Q: Which surface of the target does this binder cover? The target is a HEAT repeat domain-containing protein from Chloroflexota, and the binder is a 66-residue minibinder.
Target sequence: MAGWPVDGLEVSPVARESVASQFWQAVSEGDDSRAEALVAQLGAEDVPSLTEQLRSTQPDIRWWAARALAQVGDARAVSGLAGALADPEVAVRAVAVRALAQLSSRCPDPVRTCLPAMAALLRDPDGLVRQAAADALALCGEDAVPLLAEILARGSAPERSRAAYALRKMACLPAAVVLYRYLDDENLLVRTHAYEGLDDLGYLENTLLLP
Starting binder sequence: SEKEGARRRIKRVIKWLIESIKKYLKDYFGSNKDKGDDITQKRYESIINEEIKELEEYIKEEEKEK

Co-folded model of the target and the binder:
């Protein structure tokens, strides 16, 4: 009786093949479909472990950690994801900036502190990261408007066009107020985003039709 | 290899970004059907579709190196 093994009654959290253990097994096996399906089953209890994996030496593990935290993360993940914005891997920087944006509705205050680092990615050497950053800033909404306005005023031509795109995509009054200043800008893409952003909200009729 | 792993990760993020952009477009015009007239909607879709096209070209270039 004292020597009888207690299989299936272990108190260890990992003894029953937790969802997180299954997830990392799928990742290690390169089973992207299974790993993706398991992301939906992760929960708040997995956030500390996922956040630790953002510092893994293996790029696939860092990537899947950031991908999972985009869906199940909370404020505890924000500083780790902000660190991943400087990751040596293009794909990791891109997934990290998008993951932070997806957290912005759930934990706006911690993500707001990351907005300068996210905006710095509009200057990333890789076009995939620059695109991901513009989309992420647009998803963050009004909190990103002051930073995007600064970039639109002082950035390089490519940065300015990406900032104008992000402001248009927000489709909100604070973004439109900024875009109004750029209807006659020398840069065609900036003008186009400014015009279409204001037109989407109905502001150009008053400007163009005034006698 | 590390090169194949990096290429696979890039493809995964590009596909995820494209799906996110398409969902945003569908939600924006699907839930706000009075958001603009047909001409305004087509202009906005044109700019967004150009960005999707650039991401799809990125995927095609990555697949060629296989």
């Amino acid at each position: 009786m004292a020597g009888w093994p207690v299989d299936g009654l272990e108190v260890s959290p990992v003894a029953r093949e937790s969802v997180a253990s299954q997830f990392w097994q799928a990742v290690s096996e390169g089973d992207d479909s299974r790993a993706e399906a398991l992301v939906a089953q992760l929960g708040a209890e997995d956030v500390p472990s996922l956040t630790e994996q953002l510092r893994s030496t293996q790029p696939d593990i860092r990537w899947w950690a950031a991908r999972a935290l985009a869906q199940v993360g909370d404020a505890r993940a924000v500083s780790g994801l902000a660190g991943a914005l400087a990751d040596p891997e293009v794909a990791v920087r891109a997934v990290a900036v998008r993951a932070l944006a997806q957290l912005s509705s759930r934990c706006p205050d911690p993500v707001r502190t990351c907005l300068p680092a996210m905006a710095a990615l509009l200057r990333d050497p890789d076009g995939l990261v620059r695109q991901a950053a513009a989309d992420a800033l647009a998803l963050c909404g009004e909190d990103a408007v002051p930073l995007l306005a600064e970039i639109l005023a002082r950035g390089s031509a490519p940065e300015r066009s990406r900032a104008a795109y992000a402001l248009r995509k927000m489709a909100c009054l604070p973004a439109a107020v900024v875009l109004y200043r750029y209807l006659d800008d020398e840069n065609l893409l900036v003008r186009t985003h400014a015009y279409e952003g204001l037109d989407d909200l109905g502001y150009l009729e008053n400007t163009l039709l005034l006698p | 290899s590390e090169k194949e792993g990096a290429r696979r990760r890039i493809k995964r993020v590009i596909k995820w970004l494209i799906e996110s952009i398409k969902k945003y477009l569908k939600d924006y015009f699907g839930s706000n059907k009075d958001k603009g007239d047909d001409i305004t909607q087509k202009r906005y879709e044109s700019i967004i579709n150009e960005e999707i096209k650039e991401l799809e070209e990125y995927i095609k270039e990555e697949e060629k190196e296989k």

A: It covers a run of helices and the loops between them. HEAT repeats are pairs of helices stacked side by side, and here the contact surface changes character along the stack. One end is acidic, with the target's Asp32, Asp60 and Glu89 near the aromatic Trp63 and Trp64. The middle is greasier, with Ala91, Ala94, Val95 and Leu128, bordered by Arg98 and Gln102. The far end mixes charges: Asp135, Lys169 and Asp200, with Tyr165 among them. The binder's helix 1 runs from the acidic end across the middle, and its helix 2 covers Leu128 and the mixed end. Everything here, structures and binding outcomes alike, is computed from modelled complexes, not measured, so whether any design really binds is unknown.

Q: Start with I14M in helix 1. Compare this variant with the parent, the starting design: which binds the target more tightly?

A: The parent does, by prediction. Its Ile14 packs against the target's Leu128. The model gives no dependable position for Met14, so the new contacts can't be described. Both side chains are nonpolar, so lost greasiness isn't the issue; a plausible inference is that the branched shape of Ile suits this spot better than the longer, more flexible Met.

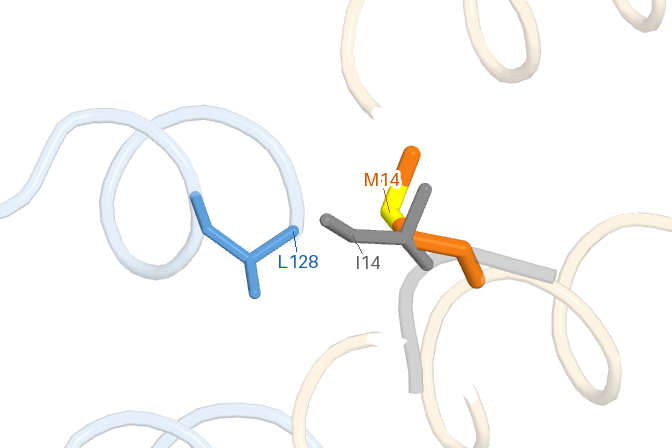
Close-up of I14M, with the old side chain gray, the new one orange and the target's Leu128 blue. Dashes in these pictures mark polar contacts in a single prediction; the text follows the consensus of the predictions, so the two can differ.

Q: Now two mutations together, R8Y in helix 1 and E51I in helix 2. How do they alter the way the binder recognises the target?

A: Recognition is predicted to worsen, and the parent stays. Arg8 forms a salt bridge with the target's Asp32. Glu51 hydrogen-bonds to Gln131 and Tyr165 and packs on Tyr165, though it also sits near Asp135, a like charge. Neither Tyr8 nor Ile51 is placed reliably. Both replacements are uncharged, so the salt bridge to Asp32 can't be kept, but the pair doesn't show which mutation matters more.

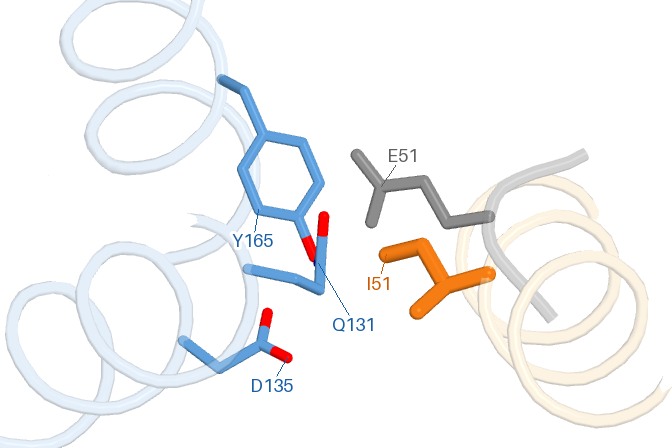
Close-up of E51I, with the target's Gln131, Asp135 and Tyr165.

Q: Take position 8 alone, with R8S. Is binding better after it, or not?

A: Not; it's predicted to be worse. The same salt bridge between Arg8 and the target's Asp32 is at stake, and the pose of Ser8 is uncertain. Ser is short and neutral, so the likely reason is the loss of a positive charge facing an acidic patch. The parent is still the starting design.

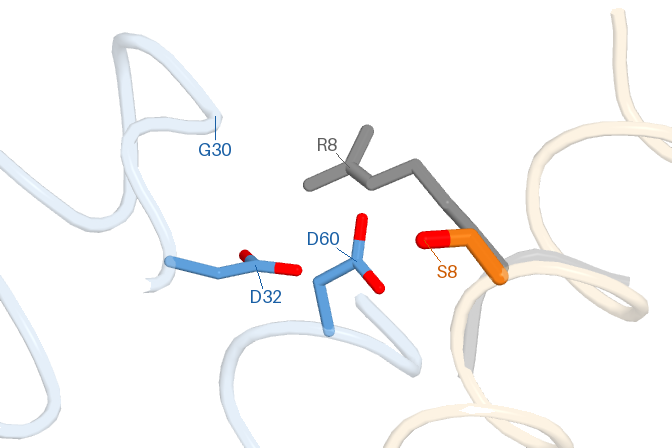
Close-up of R8S, with the target's Gly30, Asp32 and Asp60.

Q: Next is L55Y, in helix 2. How's binding affected?

A: Positively, according to the prediction, so this variant becomes the parent. Leu55 makes only slight contact with the target's Leu128 and Gln131. Tyr55 packs on both and adds a hydrogen bond to Asp135. Tyr plausibly suits this border because its ring can cover Leu128 while its hydroxyl deals with a polar neighbour. Nearby, the binder's Arg43 trades a salt bridge with Asp199 for a hydrogen bond to the backbone of Asp200, and Glu51 shifts from its hydrogen bond with Tyr165 to packing on Asp135 and Lys169.

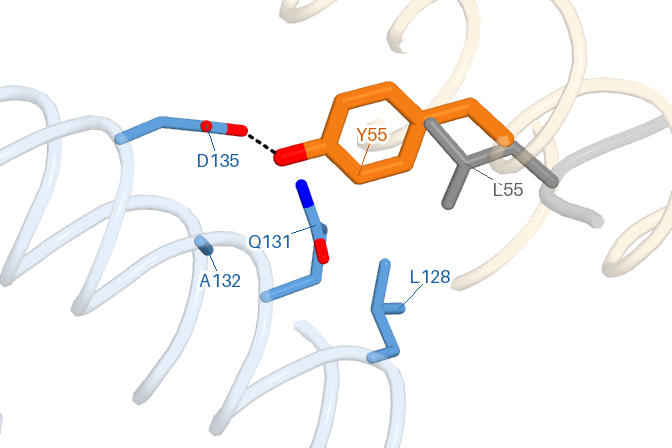
Close-up of L55Y, with the target's Leu128, Gln131, Ala132 and Asp135.

Q: Y44W is also in helix 2, toward the target's loop at Ala171. Is this variant predicted to strengthen or weaken binding?

A: Neither; predicted binding stays about the same, and the L55Y parent is kept. Tyr44 packs on Ala171, while Trp44 packs on Ala171 and Met170. One large aromatic replaces another, and the modest extra contact doesn't appear to count for much at this edge.

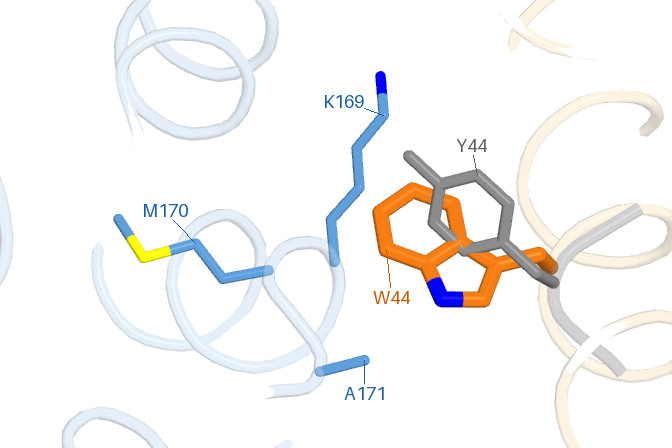
Close-up of Y44W, with the target's Lys169, Met170 and Ala171.

Q: How would W16Q, in the middle of helix 1, change the interaction?

A: It would be expected to weaken it, by a large margin. Trp16 packs across the target's Arg67, Ala70, Val95, Arg98 and Gln102, a broad footprint for one side chain. Gln16 has no trustworthy pose. It is smaller, polar and not aromatic, so it probably can't cover the same area. The parent is unchanged.

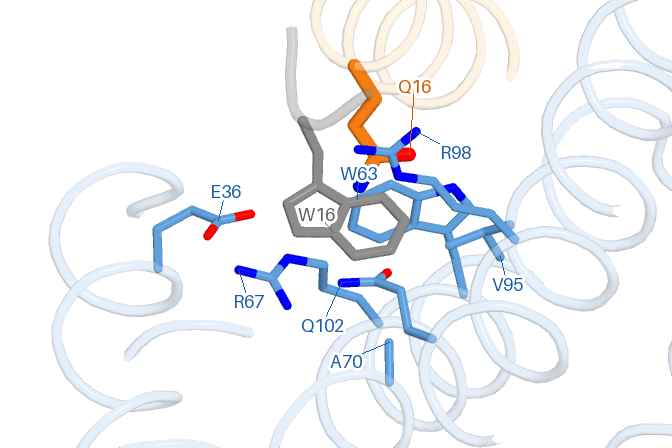
Close-up of W16Q, with the target's Glu36, Trp63, Arg67, Ala70, Val95, Arg98 and Gln102.

Q: Compare the R9P variant, near the start of helix 1, with the parent: which binds the target more tightly?

A: The parent, by a wide predicted margin. Arg9 forms salt bridges with the target's Asp60 and Glu89 and packs on Pro59 and Asp60. Pro9 can't be placed with confidence. It carries no charge to answer those acids, and proline is a poor fit inside a helix, so the mutation may cost both contacts and shape.

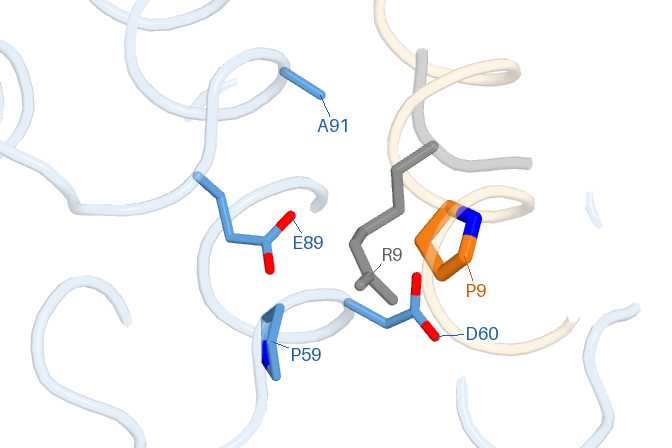
Close-up of R9P, with the variant laid onto the earlier design's pose, and the target's Pro59, Asp60, Glu89 and Ala91.

Q: Another pair: R12Y in helix 1 and I47T in helix 2. How do they alter recognition?

A: It worsens greatly in the prediction, so the parent stands. Arg12 forms salt bridges with the target's Asp32 and Asp60 while packing on Trp63 and Trp64. Ile47 packs on Arg168, Lys169 and Asp200. The model commits to no pose for Tyr12 or Thr47. Tyr could still offer a ring to the tryptophans but not a positive charge to the acids, which may be part of the cost; how much belongs to I47T is unresolved.

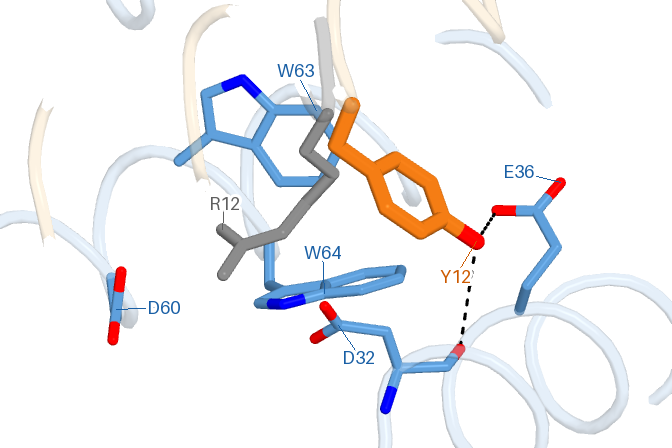
Close-up of R12Y, with the target's Asp32, Glu36, Asp60, Trp63 and Trp64.

Q: I10V is a small trim in helix 1. Is binding better after it, or not?

A: Not; the prediction is worse, and the parent is retained. Ile10 only grazes the target's Val90, Ala91 and Leu128, and Val10 grazes the same three. The listed contacts therefore don't explain the drop. Val is slightly smaller, but anything beyond that would be guesswork.

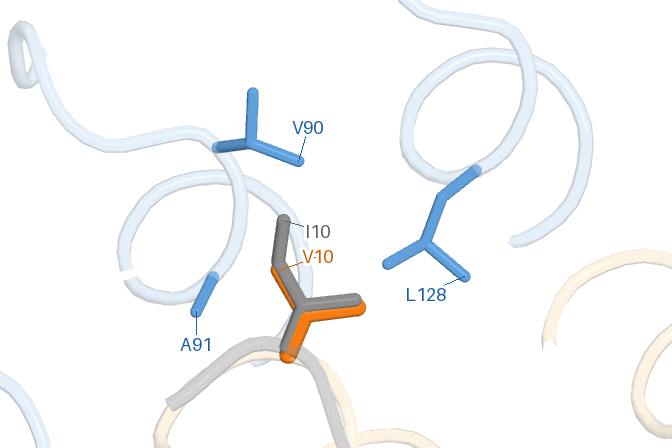
Close-up of I10V, with the target's Val90, Ala91 and Leu128.

Q: V13I goes the other way, adding a little bulk in helix 1. How's binding affected?

A: Negatively, and strongly so in the prediction. Val13 packs on the target's Trp63, Ala91, Ala94 and Val95. Ile13 is just as nonpolar, but its pose is unclear. Since size is the main difference, crowding in this small-residue pocket is a reasonable inference, not something the model shows directly. The parent doesn't change.

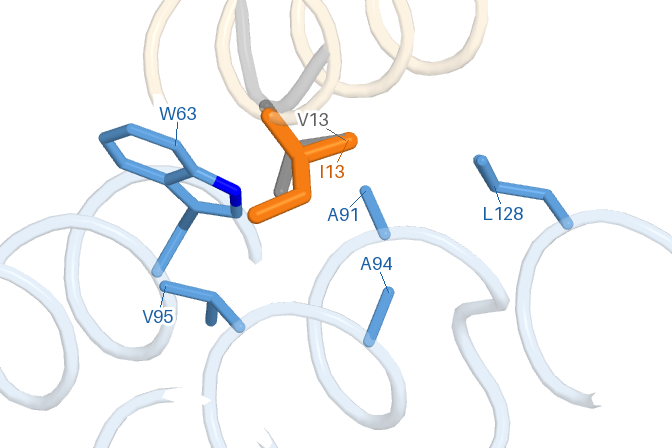
Close-up of V13I, with the target's Trp63, Ala91, Ala94, Val95 and Leu128.

Q: Back to helix 2 with E51K, a reversal of charge. Is this variant predicted to strengthen or weaken binding?

A: Predicted to weaken it, and by a lot. In the current parent, Glu51 forms a salt bridge with the target's Lys169 and packs on Lys169 and Asp135, despite sharing a negative charge with Asp135. Lys51 has no reliable pose. It would remove the clash of charge with Asp135 but put a positive charge near Lys169 instead, which is the likelier problem. The parent remains the L55Y design.

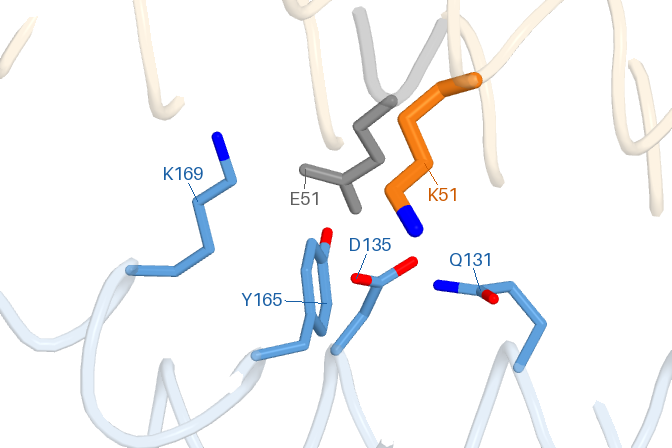
Close-up of E51K, with the target's Gln131, Asp135, Tyr165 and Lys169.

Q: R12Y returns, now paired with I14Q, both in helix 1. How would they change the interaction?

A: They would be expected to weaken it severely, leaving the parent in place. Arg12 again stands to lose its salt bridges with the target's Asp32 and Asp60, and Ile14 its packing on Leu128. Neither new side chain is confidently modelled. A neutral Tyr facing acids and a polar Gln facing Leu128 both look like poor matches, but the pair can't divide the blame.

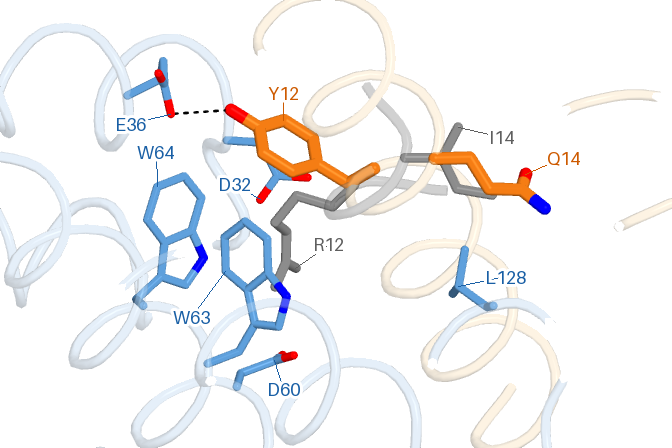
Close-up of R12Y and I14Q, with the target's Asp32, Glu36, Asp60, Trp63, Trp64 and Leu128.

Q: Position 51 again, this time E51T. Compare the variant with the parent: which binds the target more tightly?

A: The E51T variant, in the prediction, and it becomes the new parent, carrying L55Y too. Glu51 gives up its salt bridge with the target's Lys169, but Thr51 hydrogen-bonds to that same lysine. The binder's Glu54 now forms a salt bridge with Lys169 and a hydrogen bond to Tyr165, while Tyr55 also packs on Asp135. Tyr58 loses a hydrogen bond to Asp126. A likely benefit is that neutral Thr no longer sets a negative charge beside Asp135.

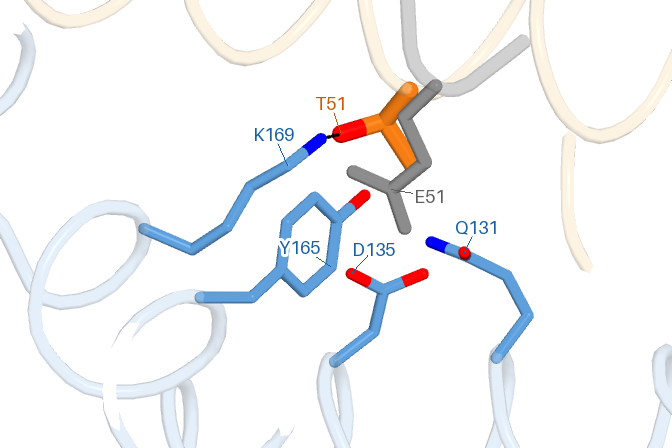
Close-up of E51T, with the target's Gln131, Asp135, Tyr165 and Lys169.

Q: Now V13L in helix 1 together with Y58E in helix 2. How do they alter recognition?

A: It becomes far worse, as predicted, and the parent holds. Leu13 keeps Val13's packing on the target's Trp63, Ala91, Ala94 and Val95, so those contacts reveal no fault. Tyr58 hydrogen-bonds to the backbone of Gly127 and packs on Gly127, Leu128 and Gln131; Glu58 retains only the packing on Leu128. A charged side chain there is a doubtful match for a greasy leucine, but the two mutations aren't separated.

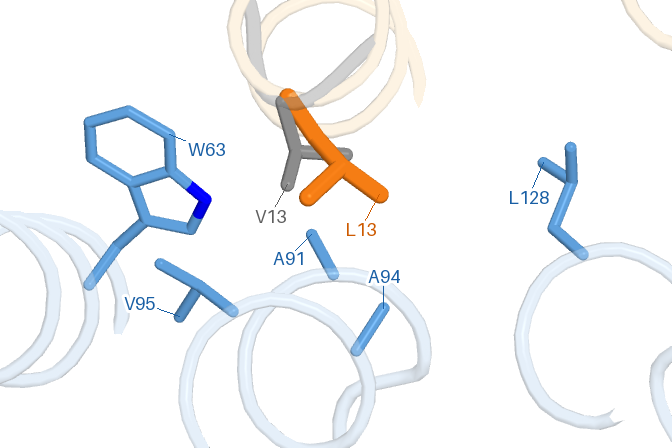
Close-up of V13L, with the target's Trp63, Ala91, Ala94, Val95 and Leu128.

Q: S20L sits further along helix 1. Is binding better after it, or not?

A: Not; it's predicted to be much worse. Ser20 lightly touches the target's Arg98 and Gln102, whereas Leu20 packs on both. Elsewhere, Arg12 gains packing on Asp32, and Tyr58 swaps its hydrogen bond to the Gly127 backbone for one to Asp126. The contacts don't account for so large a loss. Placing a greasy side chain against polar ones may be unfavorable, but that's tentative. The parent stays.

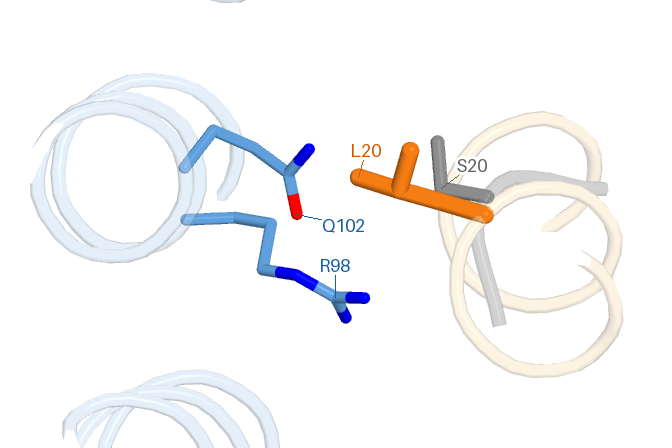
Close-up of S20L, with the target's Arg98 and Gln102.

Q: Y44R and Y58M come together in helix 2. How's binding affected?

A: Positively, by prediction, and this variant becomes the parent. Tyr44 only brushes the target's Met170 and Ala171, while Arg44 hydrogen-bonds to the backbone of Ala171. Tyr58 loses its hydrogen bond to the Gly127 backbone and its packing on Gly127 and Leu128; Met58 packs on Gln131 alone. The new bond from Arg44 is the visible gain, but neither mutation can be credited separately.

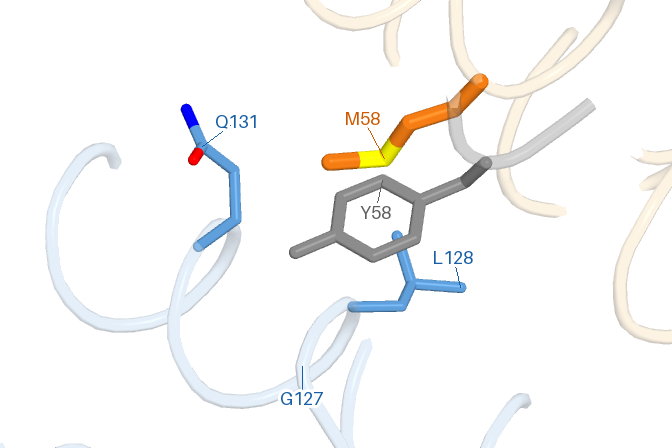
Close-up of Y58M, with the target's Gly127, Leu128 and Gln131.

Q: Which design is the overall best, then?

A: The one carrying L55Y, E51T, Y44R and Y58M. It is predicted to bind far better than the starting design, and its modelled interface is confident.
Final binder sequence: SEKEGARRRIKRVIKWLIESIKKYLKDYFGSNKDKGDDITQKRRESIINETIKEYEEMIKEEEKEK

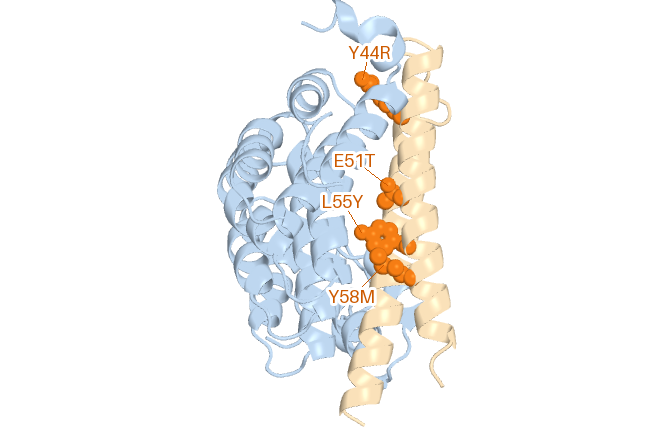
The whole final complex, with the target pale blue, the binder pale orange and the side chains that differ from the start shown as orange spheres.

Q: So what does this target want from a binder?

A: The predictions favor matching each stretch of the surface with its own chemistry. At the acidic end, keep Arg at binder positions 8, 9 and 12, facing the target's Asp32, Asp60 and Glu89. Neutral replacements fare worse at all three, though R12Y is only seen in pairs, and proline at 9 also risks the helix.

In the middle, keep the broad aromatic Trp16 and the nonpolar Ile10, Val13 and Ile14. Small changes of size or shape are costly even when the side chain stays greasy: I10V, V13I and I14M all lose ground. Avoid Leu at 20, even though it makes more contact than Ser.

On helix 2, Tyr55 suits the border between Leu128 and Asp135. Position 51 sits between Asp135 and Lys169, where neutral, hydrogen-bonding Thr does better than Glu and Lys does badly; Ile is tested only alongside R8Y. Arg44 and Met58 are favored as a pair, while Trp44 brings no gain and Glu58 appears only in a poor pair. More contact alone isn't a dependable guide; charge, size and polarity have to fit the place.